# Design review: a minibinder against a cyanobacterial glutamine amidotransferase domain protein

The target is a CobB/CobQ-like glutamine amidotransferase domain-containing protein from Cyanophyceae.

Target sequence: MQGLYFGGGFPEMFAQQLAENIPVRQALREAILTGMPTYAECGGLMYLCEFIVDFAGKSWPMVGVLPTSTIASKGLTLGYRQAIALRDSPLLRTDVVVWGHEFHRSQLTKVPKEPLYRTKGYDSQGQAGTEGWQLYQLHASYIHLHWGGFPSIPARFLQSMSYTGKLS

Starting binder sequence: QPFFFFYIVIYGDDDDDDDDTYTVLARSPVPDDDNGKPKIKIYKFTFSDDGDDEVEAALRALMLMLRLMMQ

A model of the two together, with the target as the first chain:
Amino acid sequence: MQGLYFGGGFPEMFAQQLAENIPVRQALREAILTGMPTYAECGGLMYLCEFIVDFAGKSWPMVGVLPTSTIASKGLTLGYRQAIALRDSPLLRTDVVVWGHEFHRSQLTKVPKEPLYRTKGYDSQGQAGTEGWQLYQLHASYIHLHWGGFPSIPARFLQSMSYTGKLS
Amino acid sequence: QPFFFFYIVIYGDDDDDDDDTYTVLARSPVPDDDNGKPKIKIYKFTFSDDGDDEVEAALRALMLMLRLMMQ
């Protein structure tokens, strides 16, 4: 049983080094495309995109399992989020309500056609938004998901790790 | 304040016994000079549980791993 967790971080600060590590990008791409259960948040989401575009407008190729790219921006997106799963993922069943936060200075060049979440902020009064990606056995979003107090989240993730292909 | 970026590989034990054990490895996708394969920084966390406590042990292992990585 195997799985991947891509937490927060700042892959844009290592964009050239990450782009140059083609063997790692290819190995991770193949594992995810063949169904390895994978969770990615924020910086992890960015690393799994096709490209990261920096403030100078330079594009750096990444893992490329998500059919989108990220563009660095000067604006900070920061806030708490409530999210409702719109479909099953390795972590969540449809209709489960979760909480998390966003903290990033980037935005997507394309939005998901079948989003993972319906979202709202606590101080937002407008229309609910949508966000996040579910393809293969991948759960990816900007939201840093809060696992504390919700043992069903890590439990479901571990249970989804029935993939029998082993990394050596 | 150096920036960092890494990912975590989670392995389950192949043993079909009632005990579930998991190994958690942190890996860096930043290149080194070893054939382009990432060097493994190993933070091995193993736990064994039975019955309903299995979910709690899995949660504790993942939460400890996450706390370690956030340091």

All structures and binding effects described here are computed predictions, not experimental measurements.

## Trial 1: Phe5→Trp/Asp14→Asn

The template, meaning the best design so far, is initially the starting binder. Its first-strand Phe5 sits among target Gly9, Pro11, Leu18, Gly43, Gly44 and Tyr47, while its loop residue Asp14 grazes target Lys166.

Versus the template, this variant is predicted to be the weaker binder, and it is dropped. No reliable complex emerges. Tryptophan may be too large for the site, though the lost charge could also matter.

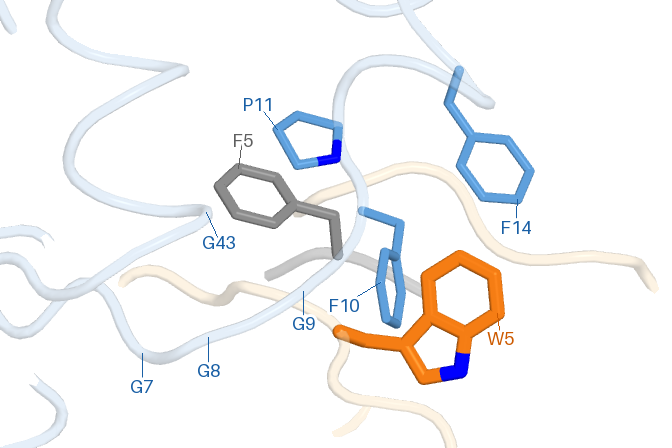
Phe5→Trp near target Gly9, Pro11 and Phe14, with the old side chain gray, the new one orange and target residues blue. Here and below, any dashes link polar atoms that lie close in one sampled model; the description keeps to bonds found in a majority of the models.

## Trial 2: Tyr11→Trp/Tyr22→Trp

Binder Tyr11, on the first strand, rests on target Gln2. Binder Tyr22, on the second, meets target Met1 and Leu158.

The variant's modelled binding is weaker than that of the template, which stays. Its placement is uncertain, so contacts offer no explanation; the larger rings may fit poorly.

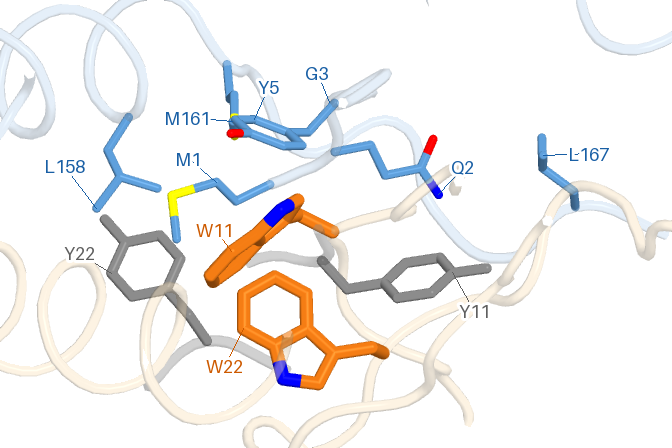
Tyr11→Trp/Tyr22→Trp with target Met1, Gln2 and Leu158.

## Trial 3: Val9→Tyr/Leu66→Tyr

The binder's first-strand Val9 touches target Leu4, and its helical Leu66 touches target Tyr5.

The pair leaves the design an about equally good binder in the prediction and is not kept. Binder Tyr9 reaches target Gln2, Leu4, Met36 and Leu167, hydrogen-bonding to Gln2 and the Leu167 backbone. Binder Tyr66 gives up target Tyr5 and only brushes Gly7 and Gly8, so gain and loss may cancel.

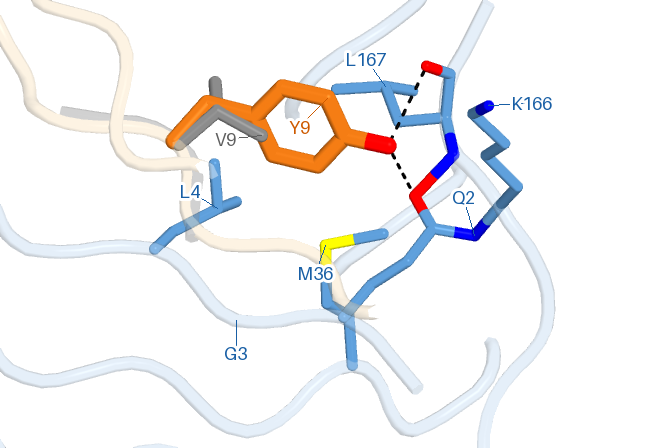
Val9→Tyr with target Gln2, Leu4, Met36 and Leu167.

## Trial 4: Pro29→Lys/Phe47→Leu

On the binder's second strand, Pro29 lies against target Leu18 and Tyr47, and its backbone hydrogen-bonds to target Asn21. Binder Phe47, on the third strand, skims target Leu158.

With both mutations present, the binder's hold is expected to loosen, so the template stands. The bound arrangement is unresolved, but a charged lysine plausibly suits this largely nonpolar patch poorly.

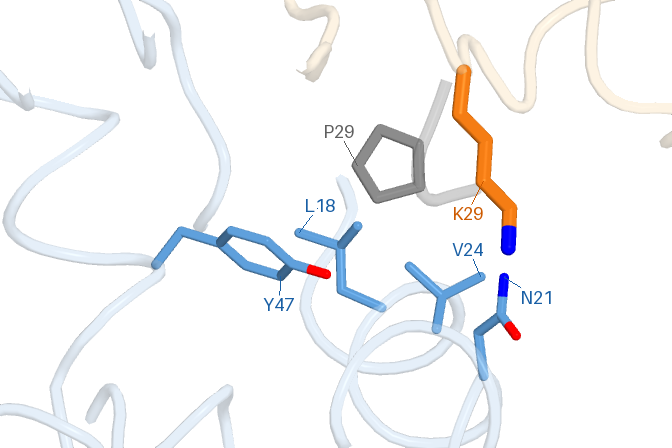
Pro29→Lys, overlaid on the template's pose, with target Leu18, Asn21 and Tyr47.

## Trial 5: Gly12→Lys/Met70→Tyr

Binder Gly12, on the first strand, pairs backbone to backbone with target Met1. Met70, on the binder's helix, has no lasting target contact.

In this binder, the pair boosts predicted binding, and the variant becomes the template. Binder Lys12 keeps the backbone bond and adds packing against target Met1. Binder Tyr70 meets target Tyr5 and Gly7, hydrogen-bonding to the Gly7 backbone. Either addition could explain the gain.

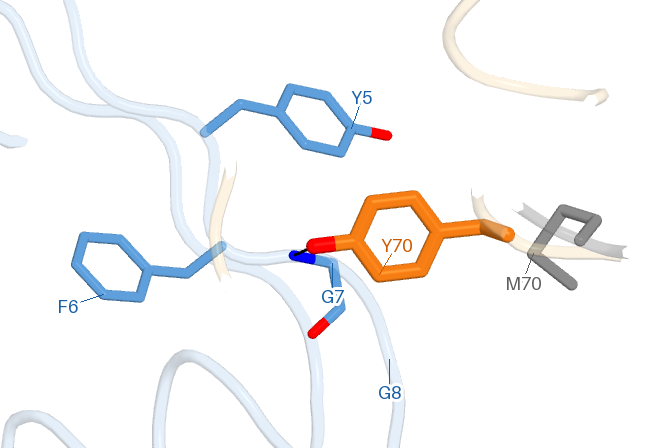
Met70→Tyr with target Tyr5, Gly7 and Gly8.

## Trial 6: Tyr7→Asp/Ile8→Phe

In the binder's first strand, Tyr7 nestles against target Leu4, Phe6 and Leu28. Its neighbor Ile8 contacts target Tyr5 through packing and a backbone hydrogen bond.

The computed effect of the change is a far looser hold, and it is discarded. No dependable pose results. Burying aspartate among hydrophobic residues is the likely cost, although phenylalanine may add crowding.

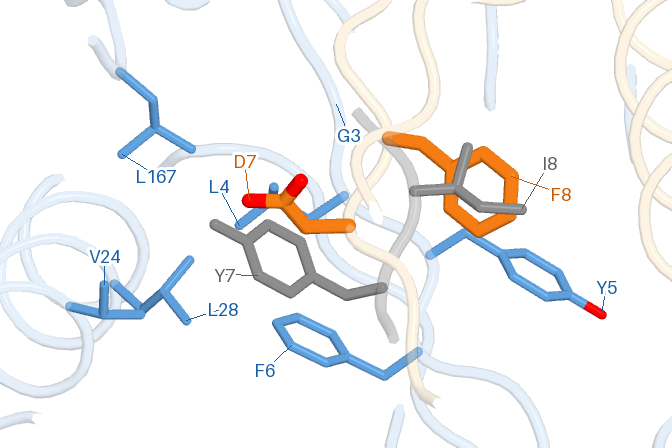
Tyr7→Asp/Ile8→Phe, overlaid on the template's pose, with target Leu4, Tyr5, Phe6 and Leu28.

## Trial 7: Pro29→Asn/Leu66→Arg

Binder Pro29 covers target Leu18 and Tyr47, while binder Leu66 leans on target Tyr5.

Versus the template, this variant is predicted to bind far more weakly and is set aside. It cannot be placed with confidence. Both mutations put polar groups at nonpolar contacts, so either could be responsible.

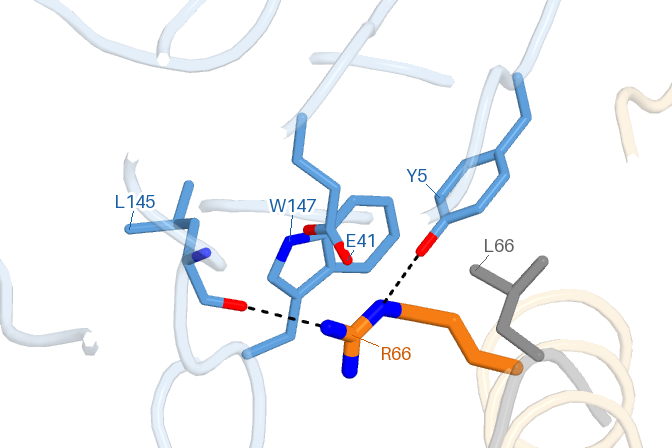
Leu66→Arg with target Tyr5, Glu41 and Trp147.

## Trial 8: Lys12→Phe/Arg27→Val

Binder Lys12 lies along target Met1 and bonds to its backbone. Arg27, on the binder's second strand, just reaches target Ser168.

Modelled binding for this variant is far weaker than that of the template, which is retained. There is no trustworthy complex, and the modest contacts of the old side chains do not explain so large a drop.

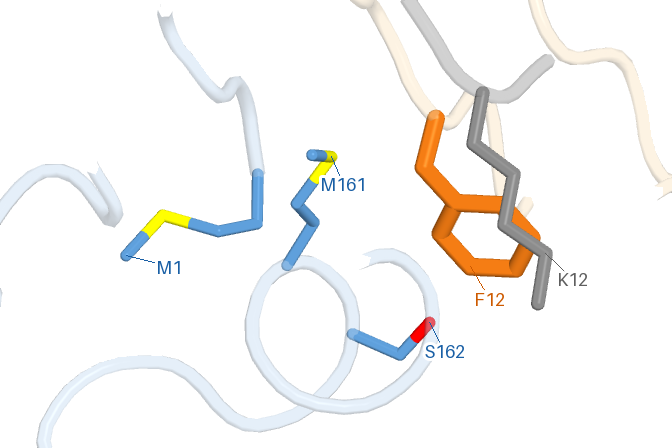
Lys12→Phe with target Met1, Met161 and Ser162.

## Trial 9: Tyr11→Lys/Tyr22→Leu

In the template, Tyr11 contacts target Gln2 and Tyr22 contacts target Leu158.

These mutations leave predicted binding about as good as before and are not carried forward. Each new side chain keeps the same partner, suggesting that an aliphatic chain can stand in for the ring at both positions.

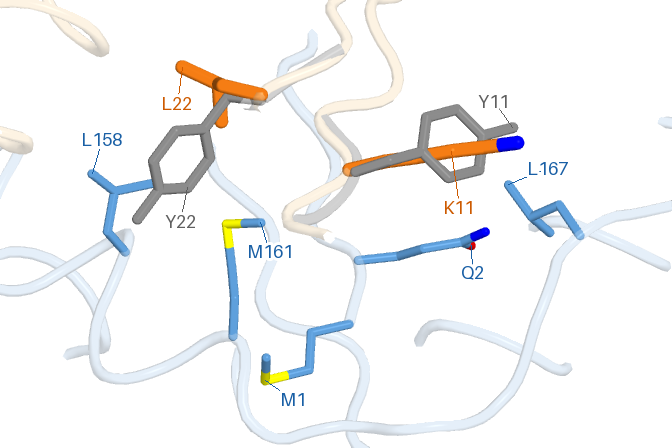
Tyr11→Lys/Tyr22→Leu with target Gln2 and Leu158.

## Trial 10: Pro29→Leu/Met63→Asp

Binder Pro29 engages target Leu18, Tyr47 and Asn21. Met63, on the binder's helix, rests against target Trp147 and Pro154.

With this pair in place, the hold is expected to loosen, and the template stays. Binder Leu29 keeps the nonpolar contacts but lacks the bond to target Asn21, while binder Asp63 makes no stable contact. Trading methionine's packing for a charge is a plausible cause, though it is not isolated.

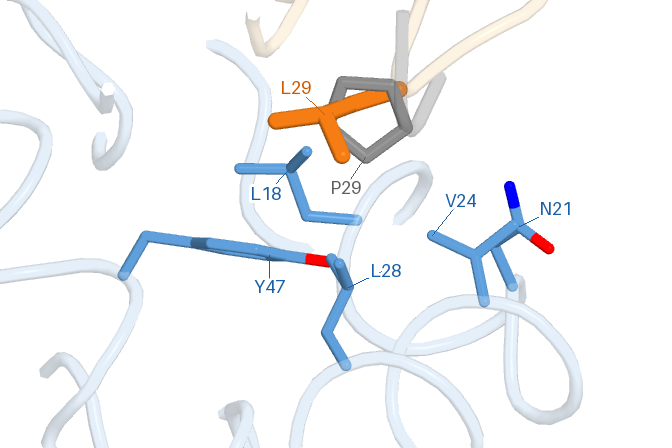
Pro29→Leu with target Leu18, Asn21 and Tyr47.

## Trial 11: Phe3→Ile/Ile10→Val

On the binder's first strand, Phe3 touches target Met13 and Phe14. Binder Ile10 touches target Phe157 and Met161 and pairs with the Gly3 backbone.

In this binder, the mutations reduce computed binding and are dropped. Binder Ile3 scarcely reaches target Phe14, and binder Val10 keeps its other contacts but loses target Phe157. Both smaller side chains appear to sacrifice hydrophobic packing.

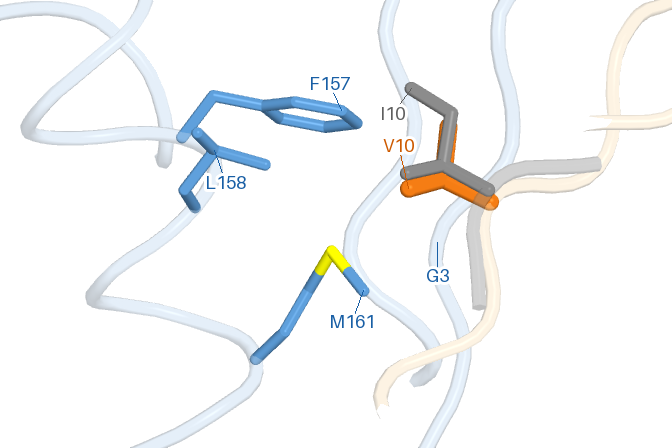
Ile10→Val with target Gly3, Phe157 and Met161.

## Trial 12: Tyr7→Glu/Leu66→Phe

Binder Tyr7 occupies the patch formed by target Leu4, Phe6 and Leu28, and binder Leu66 adjoins target Tyr5.

The predicted effect is a much looser hold, so the template is unchanged. No credible pose is found. As in trial 6, an acid faces a greasy patch, which points to binder position 7, although both trials include a second mutation.

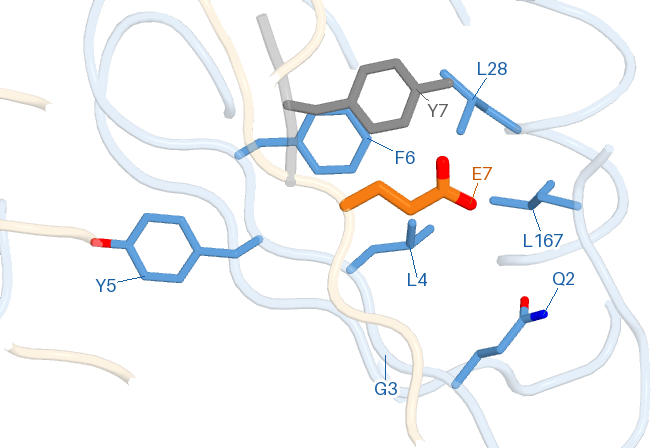
Tyr7→Glu, overlaid on the template's pose, with target Leu4, Phe6 and Leu28.

## Trial 13: Phe5→Leu/Pro29→Arg

Binder Phe5 and Pro29 share target Leu18 and Tyr47, with Phe5 also reaching target Gly9, Pro11, Phe14 and Gly43.

Versus the template, the variant is predicted to be much the weaker binder and is not kept. Its position on the target is unclear. Shrinking one hydrophobic side chain and adding a charge nearby may disrupt the shared patch.

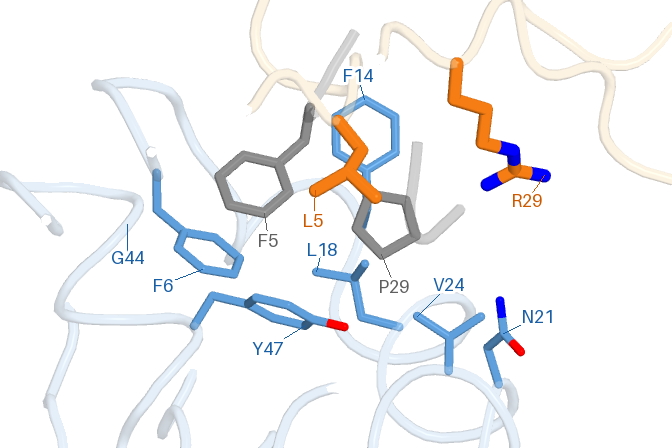
Phe5→Leu/Pro29→Arg, overlaid on the template's pose, with target Phe14, Leu18 and Tyr47.

## Trial 14: Phe5→Asn/Tyr22→Glu

Binder Phe5 fills the site around target Pro11, Leu18 and Tyr47, while binder Tyr22 lies on target Leu158.

This variant's computed binding is weaker than the template's, and it is discarded. The pose shifts: binder Asn5 hydrogen-bonds to the backbone of target Phe10, and binder Glu22 to that of target Met1, but binder Tyr7 loses target Leu4 and Leu28. The new bonds apparently do not repay the lost hydrophobic burial.

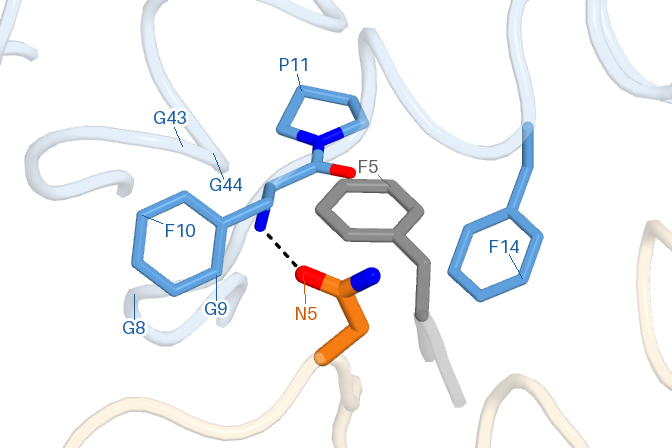
Phe5→Asn with target Gly9, Phe10 and Phe14.

## Trial 15: Val9→Gly/Leu59→Tyr

Binder Val9 meets target Leu4. Leu59, on the binder's helix, spans target Pro151, Pro154, Ala155 and Leu158.

The pair leaves a weaker binder in the prediction, so the template stands. Binder Gly9 makes only glancing contacts, and binder Tyr59 touches just target Trp147 and Pro154. Glycine may destabilize the strand, and tyrosine may fit less snugly than leucine.

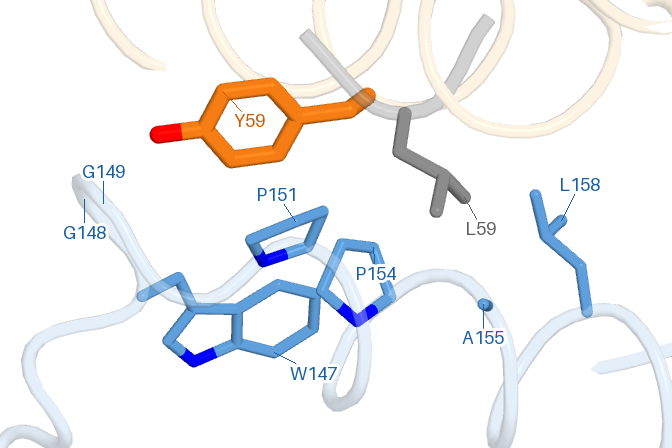
Leu59→Tyr with target Trp147, Pro151 and Pro154.

## Trial 16: Pro31→Lys/Ala58→Phe

Binder Pro31, on the second strand, touches target Gln17 and Asn21. Ala58, on the binder's helix, has no consistent target contact in the template.

With both mutations present, the hold is expected to tighten greatly, and this variant becomes the template. Binder Phe58 reaches target Trp147, Pro154, Phe157 and Leu158, and nearby binder Glu54 and Val55 gain contacts. Binder Lys31 retains only target Asn21. A ring filling unused hydrophobic space is the likeliest explanation, though the lysine may contribute.

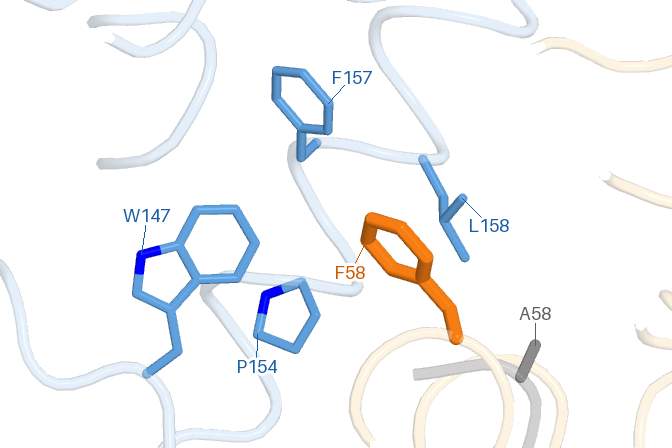
Ala58→Phe, with the earlier binder overlaid on the new pose, beside target Trp147, Pro154, Phe157 and Leu158.

## Trial 17: Pro29→Leu/Phe47→Asn

Binder Pro29 still engages target Leu18, Tyr47 and Asn21, while binder Phe47 has no persistent target contact.

In this binder, the pair does not appreciably alter predicted binding and is not adopted. Binder Leu29 preserves proline's packing and backbone bond, and binder Phe4 takes over target Pro11 and Leu18 from Phe5. Leucine thus seems tolerated, casting more suspicion on Met63→Asp in trial 10, although the templates differ.

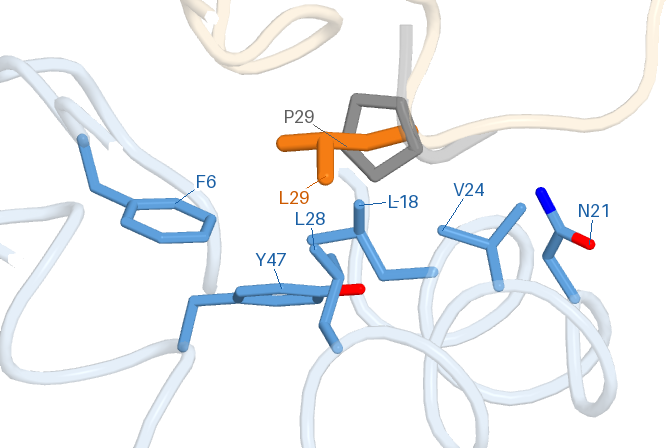
Pro29→Leu with target Leu18, Asn21, Val24 and Tyr47.

## Trial 18: Phe4→His/Pro29→Phe

Binder Phe4, on the first strand, only brushes target Phe14. Binder Pro29 contacts target Leu18, Tyr47 and Asn21.

The modelled effect of the change is a tighter hold, making this the new template. Binder His4 pairs backbone to backbone with target Phe10, as does binder Phe6 with target Gly7. Binder Phe29 lies against target Phe14 and Leu18, giving up Tyr47 and Asn21. Longer backbone pairing and the new aromatic contact may both help.

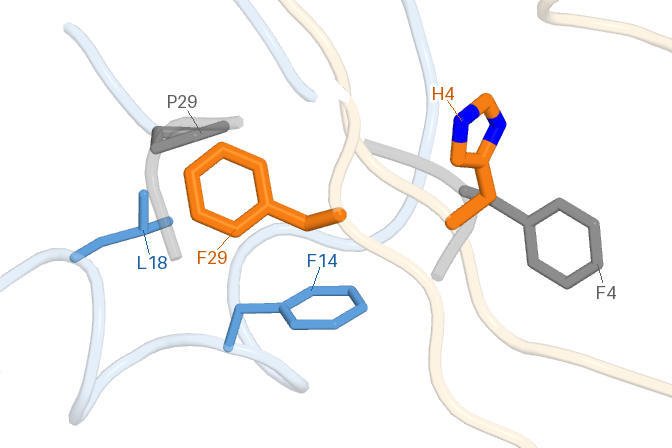
Phe4→His/Pro29→Phe, with the earlier binder overlaid on the new pose, beside target Phe14 and Leu18.

## Trial 19: Val9→Ile/Val30→Ser

Binder Val9 contacts target Met1 and Leu4, and Val30, on the binder's second strand, grazes target Phe14.

Versus the template, this variant is predicted to be the weaker binder and is dropped. Both new residues keep the same partners, so local contacts do not explain the result. More distant losses may matter: binder Phe58 leaves target Met161, and binder Tyr70 loses its packing against target Gly8 and its hydrogen bond to target Glu41.

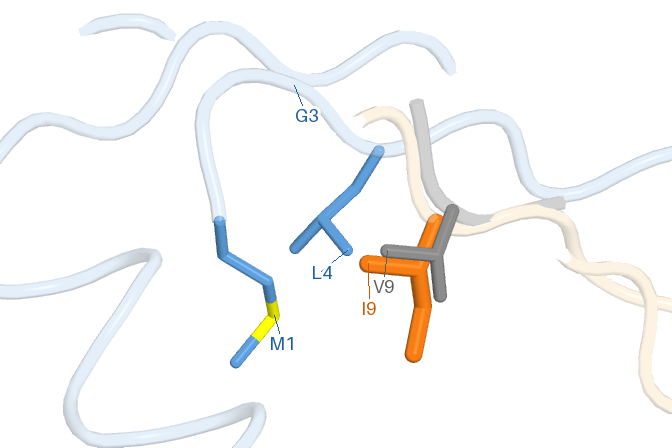
Val9→Ile with target Met1, Gly3 and Leu4.

## The resulting design

The best design comes from trial 18 and is predicted to bind far better than the start, with a confidently modelled interface. It carries Phe4→His/Gly12→Lys/Pro29→Phe/Pro31→Lys/Ala58→Phe/Met70→Tyr.

Final binder sequence: QPFHFFYIVIYKDDDDDDDDTYTVLARSFVKDDDNGKPKIKIYKFTFSDDGDDEVEAFLRALMLMLRLMYQ

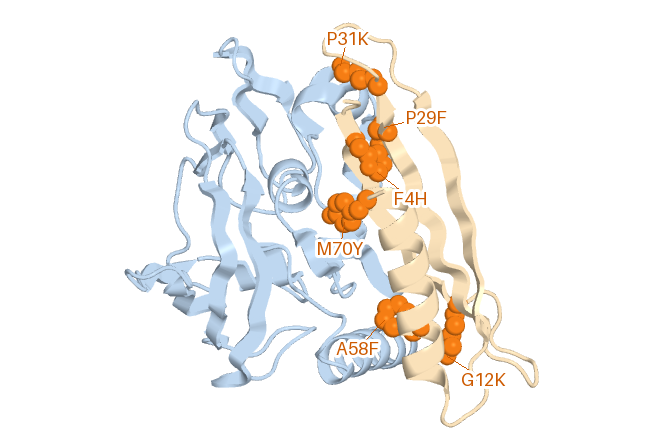
The final complex, with the target pale blue, the binder pale orange and side chains that differ from the start as orange spheres.

## What this target wants from a binder

The predictions favor a first strand that pairs with the target backbone, through binder positions 4, 6, 8 and 10, and presents hydrophobic side chains. Binder Phe3 covers target Met13 and Phe14, binder Phe5 sits among target Pro11, Leu18 and Tyr47, and binder Tyr7 meets target Phe6 and Leu28. Binder position 29 suits a nonpolar residue against target Leu18, with phenylalanine in the best design.

On the binder's helix, they favor an aromatic ring at 58 against target Pro154, Phe157 and Leu158, supported by leucine or methionine at 59, 62, 63 and 66. Tyrosine at 70 adds hydrogen bonds to target Glu41 and the Gly8 backbone.

They disfavor acids at binder positions 7 and 63, polar or charged residues at 29, glycine at 9, smaller residues at 3 and 10 together, and every tested replacement of Phe5. Binder positions 11 and 22 accept lysine and leucine, respectively, but fare worse as two tryptophans. Because every trial pairs two mutations, each single-position preference remains an inference.